Mutating a minibinder against the ferric uptake regulation protein

The starting design was a 69-residue minibinder that laid its second helix across a largely helical patch of the ferric uptake regulation protein from Pseudomonadota. All structures and effects on binding described here were computed, not measured.

Target sequence: MCDNGEVGKQPARAAPLAAKWRKLAEGRCAEKGERLTPARLAVYAEMLARRRAVSAYELIGLLEKRQERKIAPLTVYRHLDFLIRTGLVHRLQSAQTYLPCDHPDHAHESQFLLCSSCGHVDEVESSGLEALLSRIADEHGFRPDNAVVEVKGLCGTCAVGEQD

Starting design: GGPYEISEREFRRFVRRARRYLRRHGRNEEDLMFFLYRAFRRLFGDDDDSPEFDRHFLDFYRRVRRALQ

Structure prediction before any mutation:
Amino acid sequence: MCDNGEVGKQPARAAPLAAKWRKLAEGRCAEKGERLTPARLAVYAEMLARRRAVSAYELIGLLEKRQERKIAPLTVYRHLDFLIRTGLVHRLQSAQTYLPCDHPDHAHESQFLLCSSCGHVDEVESSGLEALLSRIADEHGFRPDNAVVEVKGLCGTCAVGEQD
Amino acid sequence: GGPYEISEREFRRFVRRARRYLRRHGRNEEDLMFFLYRAFRRLFGDDDDSPEFDRHFLDFYRRVRRALQ
């Protein structure tokens, strides 16, 4: 256990996390019969503070800087894998990077708009797109397990900067 | 056999997946290691946090790296 449960000990080598976010994340873990331990929470909070997708390598570096110590990579992998399995963190398949879910209070497949210039990612949900993909699968006699939709382009800020 | 046994056929599939990963996504060993970690964990359980698990994963990872050379 990364948190030894000592009263008054400073756990604050984790990024700040609003209580509302913590409760939503704890709820998601509880739905899966799991616990958001202090070690798991520290990884999640760091990713939320980053505000853009990170690789596993980048995440280790961010945690080491925050916690001011070396951290064994397998420790981080275990916690990151947990966050992905519970749906608190999304894997962006095209880039193999990871981003916290915008909606930890419900589990829906999401679509992502990825800016190729600045790395900004918008998580969106579209019932119309899901219905279209289901119809296409039916027309081909295909039974889908899930759908992964990632759209690369330029965010509004970067698109304006590219205009001449 | 063992709790972390991988057949030769399964191992070759992991090596092929690792080669594809490196070709498509990157050259960073840590990102490959995490990719393989997730694949290994799916085979052997999501609640095994023991030092034994870590040791077997590291042995597996070293085997894959040797096969990629």
């Amino acid at each position: 256990m990364c948190d030894n449960g000592e009263v008054g000990k400073q756990p604050a080598r984790a990024a700040p996390l609003a209580a509302k976010w913590r409760k939503l994340a704890e709820g998601r873990c509880a739905e899966k019969g799991e616990r958001l331990t202090p070690a798991r929470l520290a990884v999640y909070a760091e990713m939320l503070a980053r505000r853009r997708a990170v690789s596993a390598y980048e995440l280790i570096g961010l945690l080491e800087k925050r916690q001011e110590r070396k951290i064994a990579p397998l420790t981080v992998y275990r916690h990151l894998d947990f966050l992905i399995r519970t749906g608190l963190v999304h894997r962006l398949q095209s880039a193999q990077t990871y981003l916290p879910c915008d909606h930890p209070d419900h589990a829906h497949e999401s679509q992502f708009l990825l800016c190729s210039s600045c790395g900004h990612v918008d998580e969106v949900e579209s019932s119309g797109l899901e219905a279209l993909l289901s119809r296409i699968a039916d027309e081909h006699g295909f039974r889908p397990d899930n759908a992964v939709v990632e759209v690369k382009g330029l965010c509004g800020t970067c698109a304006v900067g590219e205009q001449d | 056999g063992g709790p972390y046994e991988i057949s030769e056929r399964e191992f070759r599939r992991f090596v092929r997946r690792a080669r594809r990963y490196l070709r498509r996504h990157g050259r960073n060993e840590e990102d490959l290691m995490f990719f393989l970690y997730r694949a290994f964990r799916r085979l052997f359980g999501d609640d095994d946090d023991s030092p034994e698990f870590d040791r077997h994963f590291l042995d597996f990872y070293r085997r894959v790296r040797r096969a990629l050379q």

On the binder's second helix, F34 nestled among target A56, Y77, L80, D81, I84 and Y98, while Y37 lay against target L74, Y77 and R78. Binder D31 hydrogen-bonded to the target backbone, and binder R38 and R41 formed salt bridges with target D81. The first helix reached target Q96, and the third met target L74 and R78. This was the initial working design, the best so far, from which variants were made.

Owing to N28F+Y37L+L58W, the complex was predicted to weaken greatly. The binder shifted, and F28 in its loop found target Q96. The smaller L37 touched target R78 and D81 but gave up L74 and Y77, while W58 only grazed target L74. Losing the ring at binder position 37 may have mattered, though its share could not be separated.

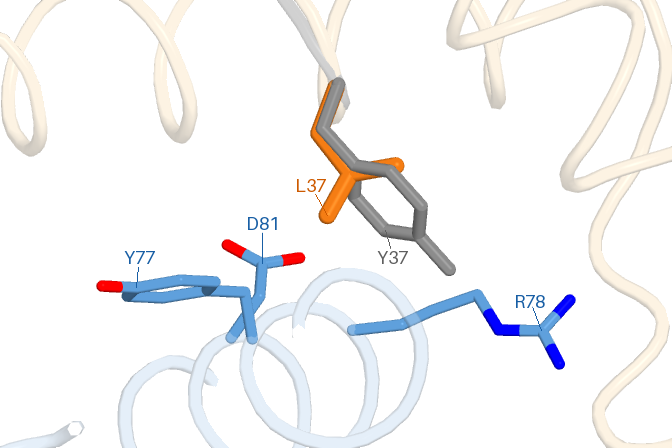
Y37L near target Y77, R78 and D81, with the old binder laid onto the new pose, the old side chain gray, the new one orange and target residues blue. Only one of the repeated predictions is pictured each time, with dashes for its possible hydrogen bonds; the description keeps to bonds found in a majority of the models.

The M33L+F34Y+R41K variant showed poorer predicted binding. Binder L33 added contact with target P73, and K41 preserved the salt bridge to target D81. Binder Y34 hydrogen-bonded to that aspartate but lost target I84, so a hydroxyl may have suited this largely nonpolar pocket badly.

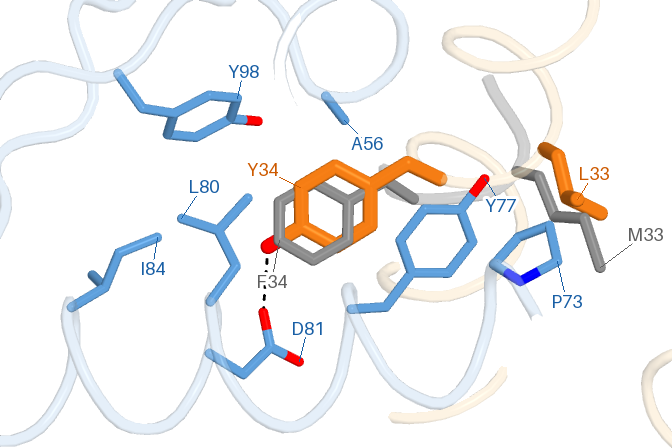
F34Y and M33L among target P73, Y77, D81 and I84.

F34L appeared highly detrimental to predicted binding. The binder could no longer be placed reliably on the target. Leucine is hydrophobic too, which suggested that the pocket needed the size and flat shape of phenylalanine.

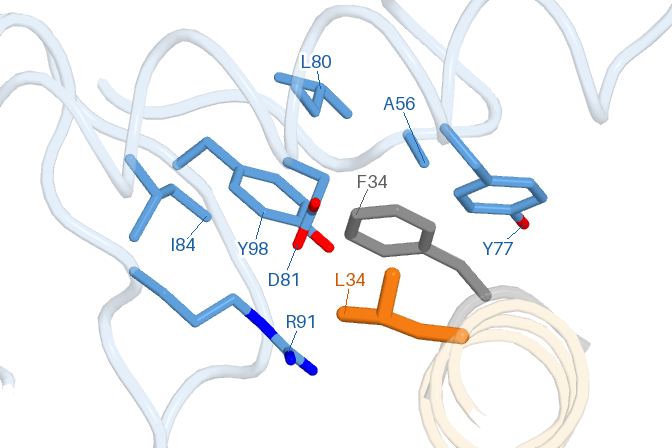
F34L amid target A56, Y77, L80, I84 and Y98.

Next to the working design, the D31F variant was predicted to bind worse. The aspartate's hydrogen bonds to the backbone of target A56 and Y57 gave way to a ring contact with target Q96. A carboxylate can accept bonds from backbone amides, and the new contact apparently did not repay their loss.

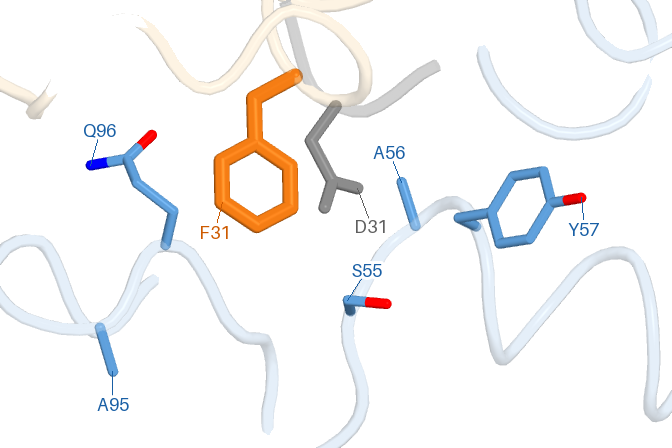
D31F with target A56, Y57 and Q96.

With Y21Q+R38W+D54P, the modelled complex weakened sharply and had no dependable arrangement. The mutations removed a ring touching target Q96 and the charges paired with target D81 and R78. Proline may also have disturbed the binder's third helix.

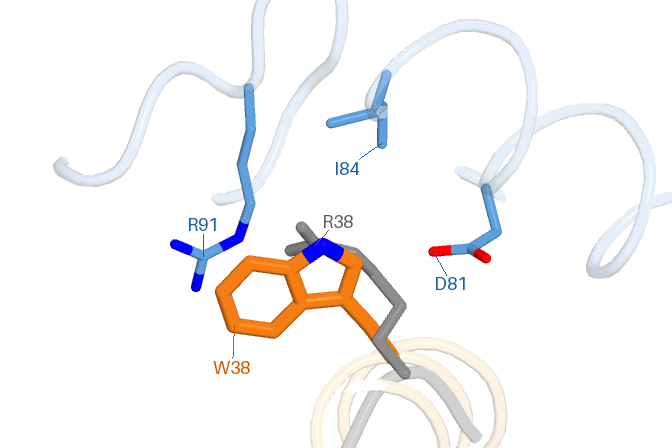
R38W beside target D81, I84 and R91.

The H25T+Y37F+R38D variant showed weaker computed binding. In a shifted pose, F37 kept the tyrosine's partners, but neither T25 nor D38 held on to the target. Replacing a positive partner of target D81 with another acid was a plausible cost.

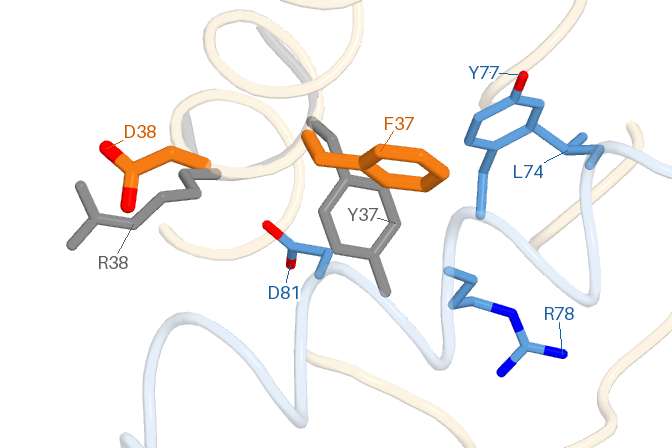
Y37F and R38D near target L74, Y77, R78 and D81, with the old binder laid onto the new pose.

F34S appeared severely harmful to modelled binding. No trustworthy placement emerged. Small, polar serine presumably left empty the pocket that the ring had filled between target Y77, L80 and their neighbours.

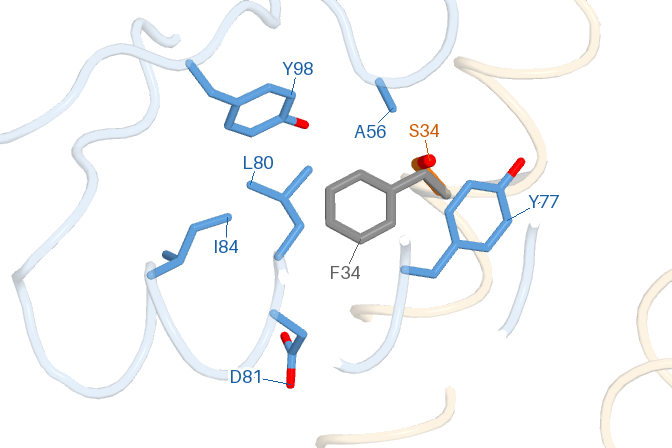
F34S, overlaid on the earlier pose, among target Y77, L80, I84 and Y98.

Compared with the working design, N28F+E30V+F57V was expected to bind far worse. Its position on the target was uncertain. Binder E30 had rested on target Y57, and binder F57 on target L74. Valine is shorter than either and less favourable in helices, so both reach and helix stability may have suffered.

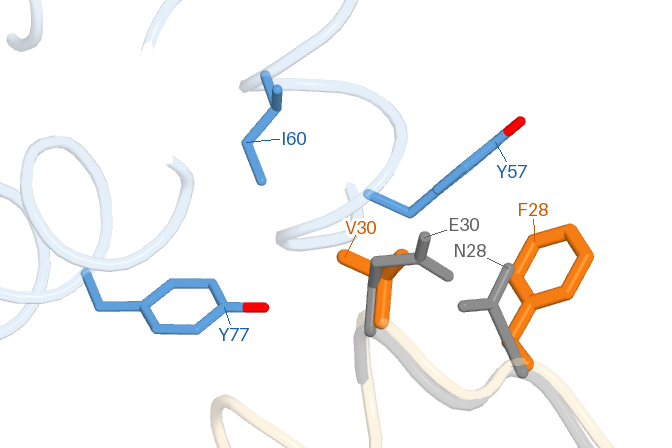
E30V and N28F with target Y57, I60 and Y77.

Owing to E30A+M33L+R38S, the predicted complex weakened. Binder A30 still touched target Y57 and kept the backbone hydrogen bond to target Y77, which L33 also continued to touch. The clearest change was at binder position 38, where serine traded the salt bridge and contact with target I84 for hydrogen bonds to target D81 and R91. Any of the mutations could have contributed.

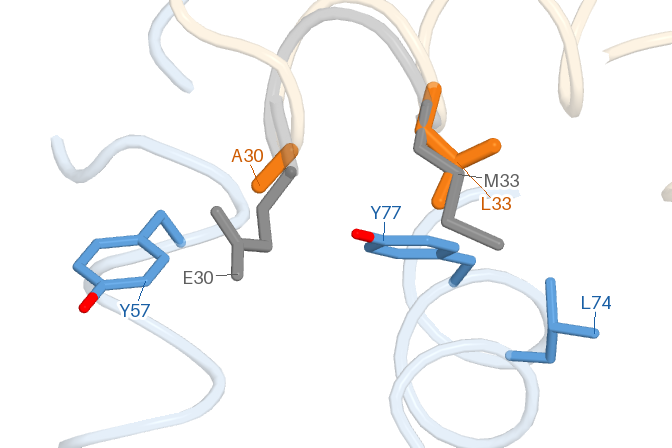
E30A and M33L near target Y57, L74 and Y77.

The D31G variant showed poorer predicted binding. Glycine made no lasting contact in place of the bonds to target A56 and Y57. Since a large ring and no side chain at all both fell short, the aspartate's hydrogen bonding was probably what counted.

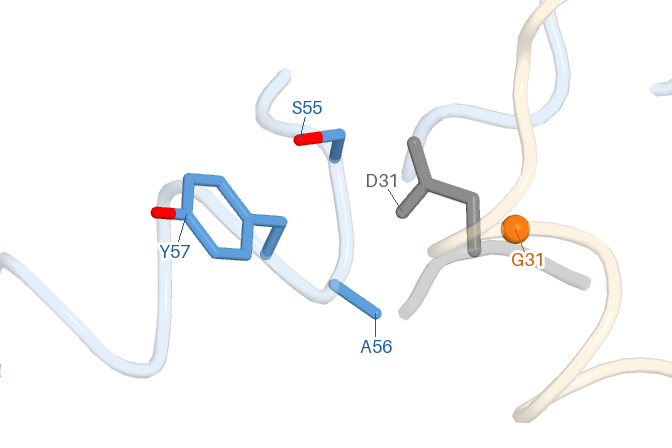
D31G beside target S55, A56 and Y57.

N28V+E30M+Y37M appeared strongly detrimental to computed binding. The binder found no convincing pose. As with the earlier leucine at binder position 37, a large loss accompanied removal of the ring facing target L74, Y77 and R78, but again other mutations came with it.

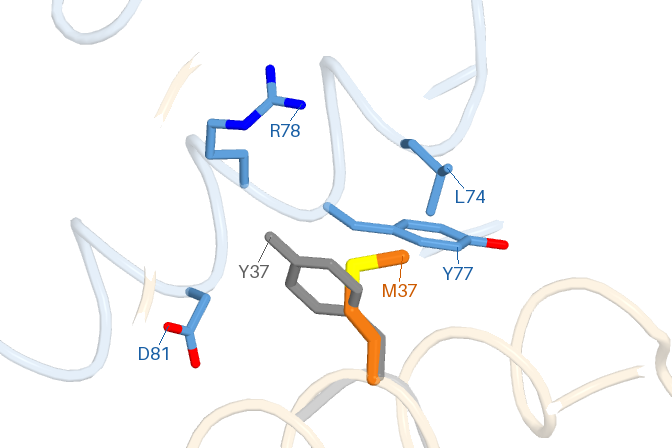
Y37M, overlaid on the earlier pose, with target L74, Y77, R78 and D81.

Next to the working design, the M33I variant was predicted to bind about equally well. Isoleucine kept target Y77 and added L74. As the binder shifted, its E30 gained a salt bridge to target R91 while its F34 lost target I84, among other exchanges that seemed to cancel. The mutation was not kept.

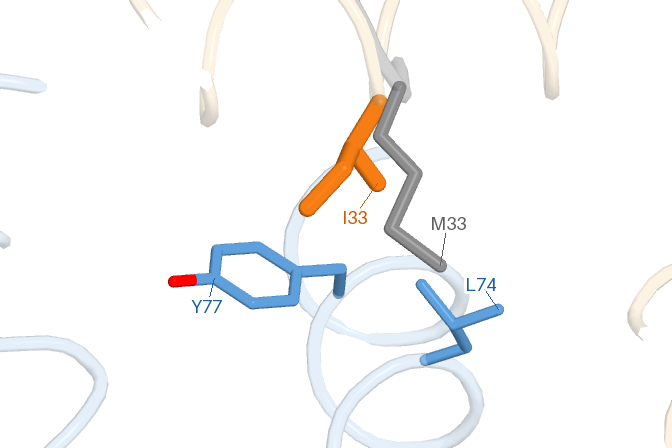
M33I against target L74 and Y77, with the old binder laid onto the new pose.

With R38K, the modelled complex stayed about as strong as before. Lysine lost the arginine's contacts with target D81 and I84 and remained near the like-charged target R91. Binder D46 gained a salt bridge to target R78, so either that compensated or the lost bridge was worth little. The working design was unchanged.

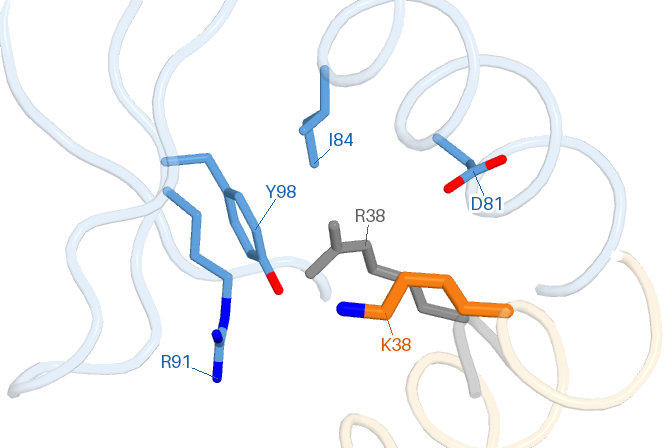
R38K near target D81, I84 and R91.

The H25T variant showed essentially unchanged predicted binding and was set aside. Threonine touched target Q96 as histidine had, suggesting that this contact from the first helix did not require a ring.

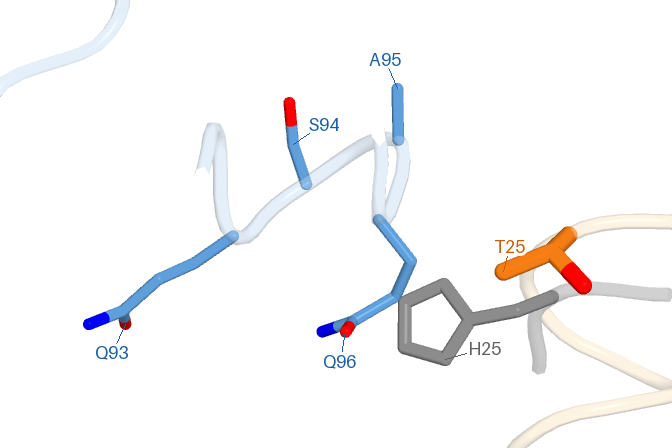
H25T beside target Q93, S94, A95 and Q96.

Y37F appeared beneficial to predicted binding and entered the working design. The ring still lay against target L74, Y77 and R78, so the contacts did not explain the gain. Perhaps shedding the hydroxyl made the ring easier to bury. The same mutation had lost alongside H25T+R38D, showing how companions can mask a useful change.

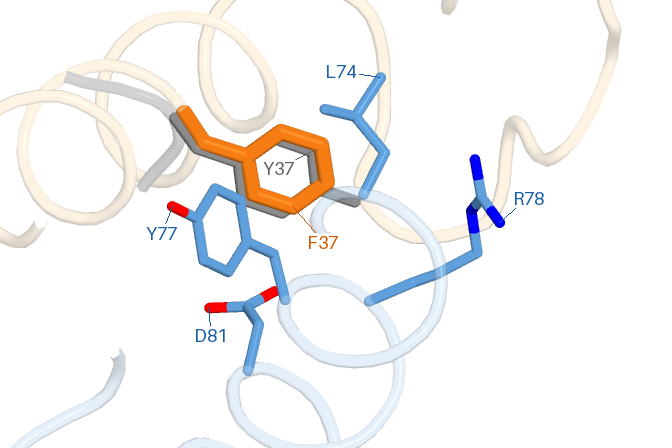
Y37F with target L74, Y77, R78 and D81.

Against this new working design, F34L+R38E+R42A was expected to bind far worse. It could not be positioned with confidence. F34L alone had already produced such a loss, and an acid at binder position 38 may also have repelled target D81. Binder R42 had held no stable contact.

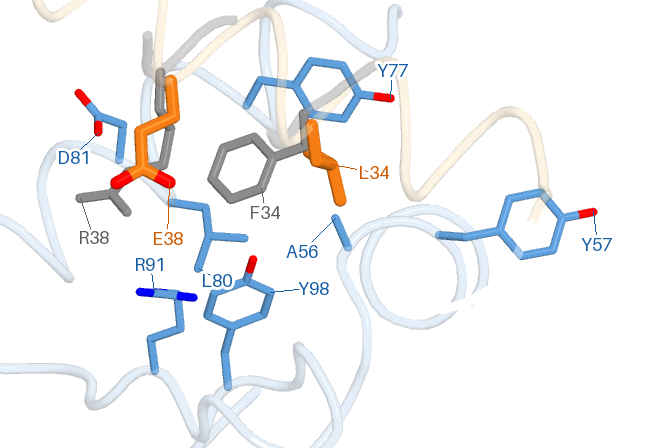
F34L and R38E, overlaid on the earlier pose, near target Y77, L80, D81 and R91.

Owing to H25Y+M33E+R38Q, the complex was predicted to strengthen, and all three mutations were carried forward. The larger Y25 kept target Q96, added A95 and hydrogen-bonded to the backbone of target Q93. Binder E33 stayed against target Y77 and gained a hydrogen bond to it. Binder Q38 gave up target I84 and replaced the salt bridge to target D81 with a hydrogen bond, removing a positive charge near target R91. Binder R27 also gained a bond to the backbone of target Q96. Better polar matching was a plausible cause, but no mutation was tested alone.

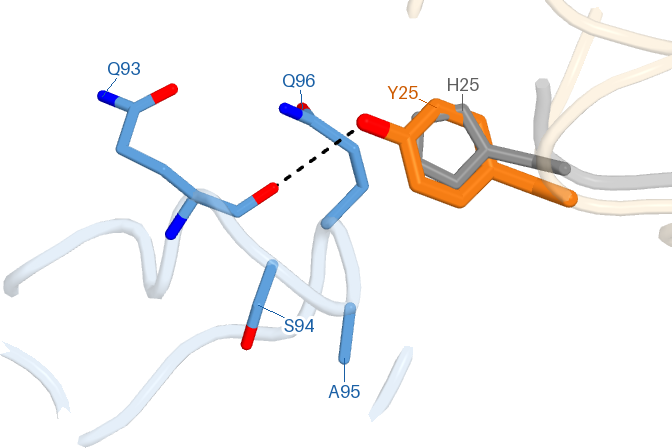
H25Y alongside target Q93, S94, A95 and Q96.

The R27H+E33L+F34I variant showed much poorer computed binding, with no reliable pose. It removed side chains that had hydrogen-bonded to target Y77 and to the backbone of target A95 and Q96. It also put an aliphatic residue at binder position 34, a likely liability given the leucine result.

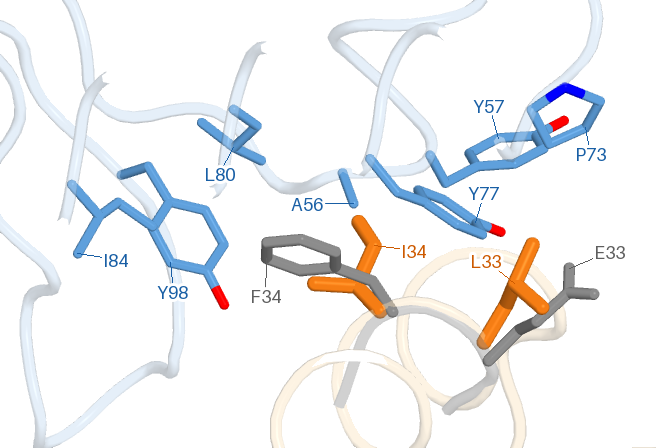
F34I and E33L, overlaid on the earlier pose, among target A56, Y77, L80 and Y98.

D48E appeared inconsequential for predicted binding and was not adopted. The loop aspartate had lacked a regular target partner, whereas the longer glutamate reached target R40. A salt bridge from a loop may gain too little to offset the loss of water and freedom of movement.

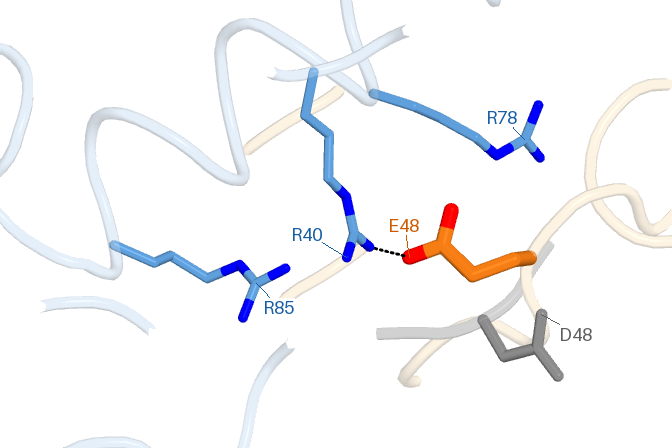
D48E with target R40, R78 and R85, the old binder laid onto the new pose.

The best design overall carried H25Y+M33E+Y37F+R38Q. It was predicted to bind far better than the start, through a confidently modelled interface.

Final design: GGPYEISEREFRRFVRRARRYLRRYGRNEEDLEFFLFQAFRRLFGDDDDSPEFDRHFLDFYRRVRRALQ

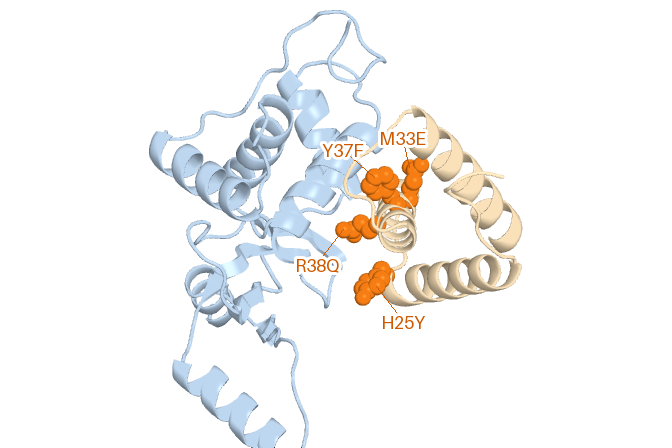
The whole final complex, with the target pale blue, the binder pale orange and side chains that differ from the start as orange spheres.

For this target, the predictions favoured an aromatic core on the binder's second helix: phenylalanine at 34 in the pocket around target Y77, L80, I84 and Y98, and phenylalanine over tyrosine at 37. They also favoured aspartate at 31 to meet the backbone of target A56 and Y57. As a group, tyrosine at 25, glutamate at 33 and glutamine at 38 were preferred, supplying hydrogen bonds to target Q93, Y77 and D81. The best design retained binder R41 opposite target D81 and binder D49 and D54 opposite target R78, though their individual worth was untested.

The predictions argued most strongly against a nonaromatic residue at binder position 34, and plainly against giving up the hydrogen bonds at 31. Losing the ring at 37 or placing an acid at 38 also looked unfavourable, although those changes were seen only in combination with others.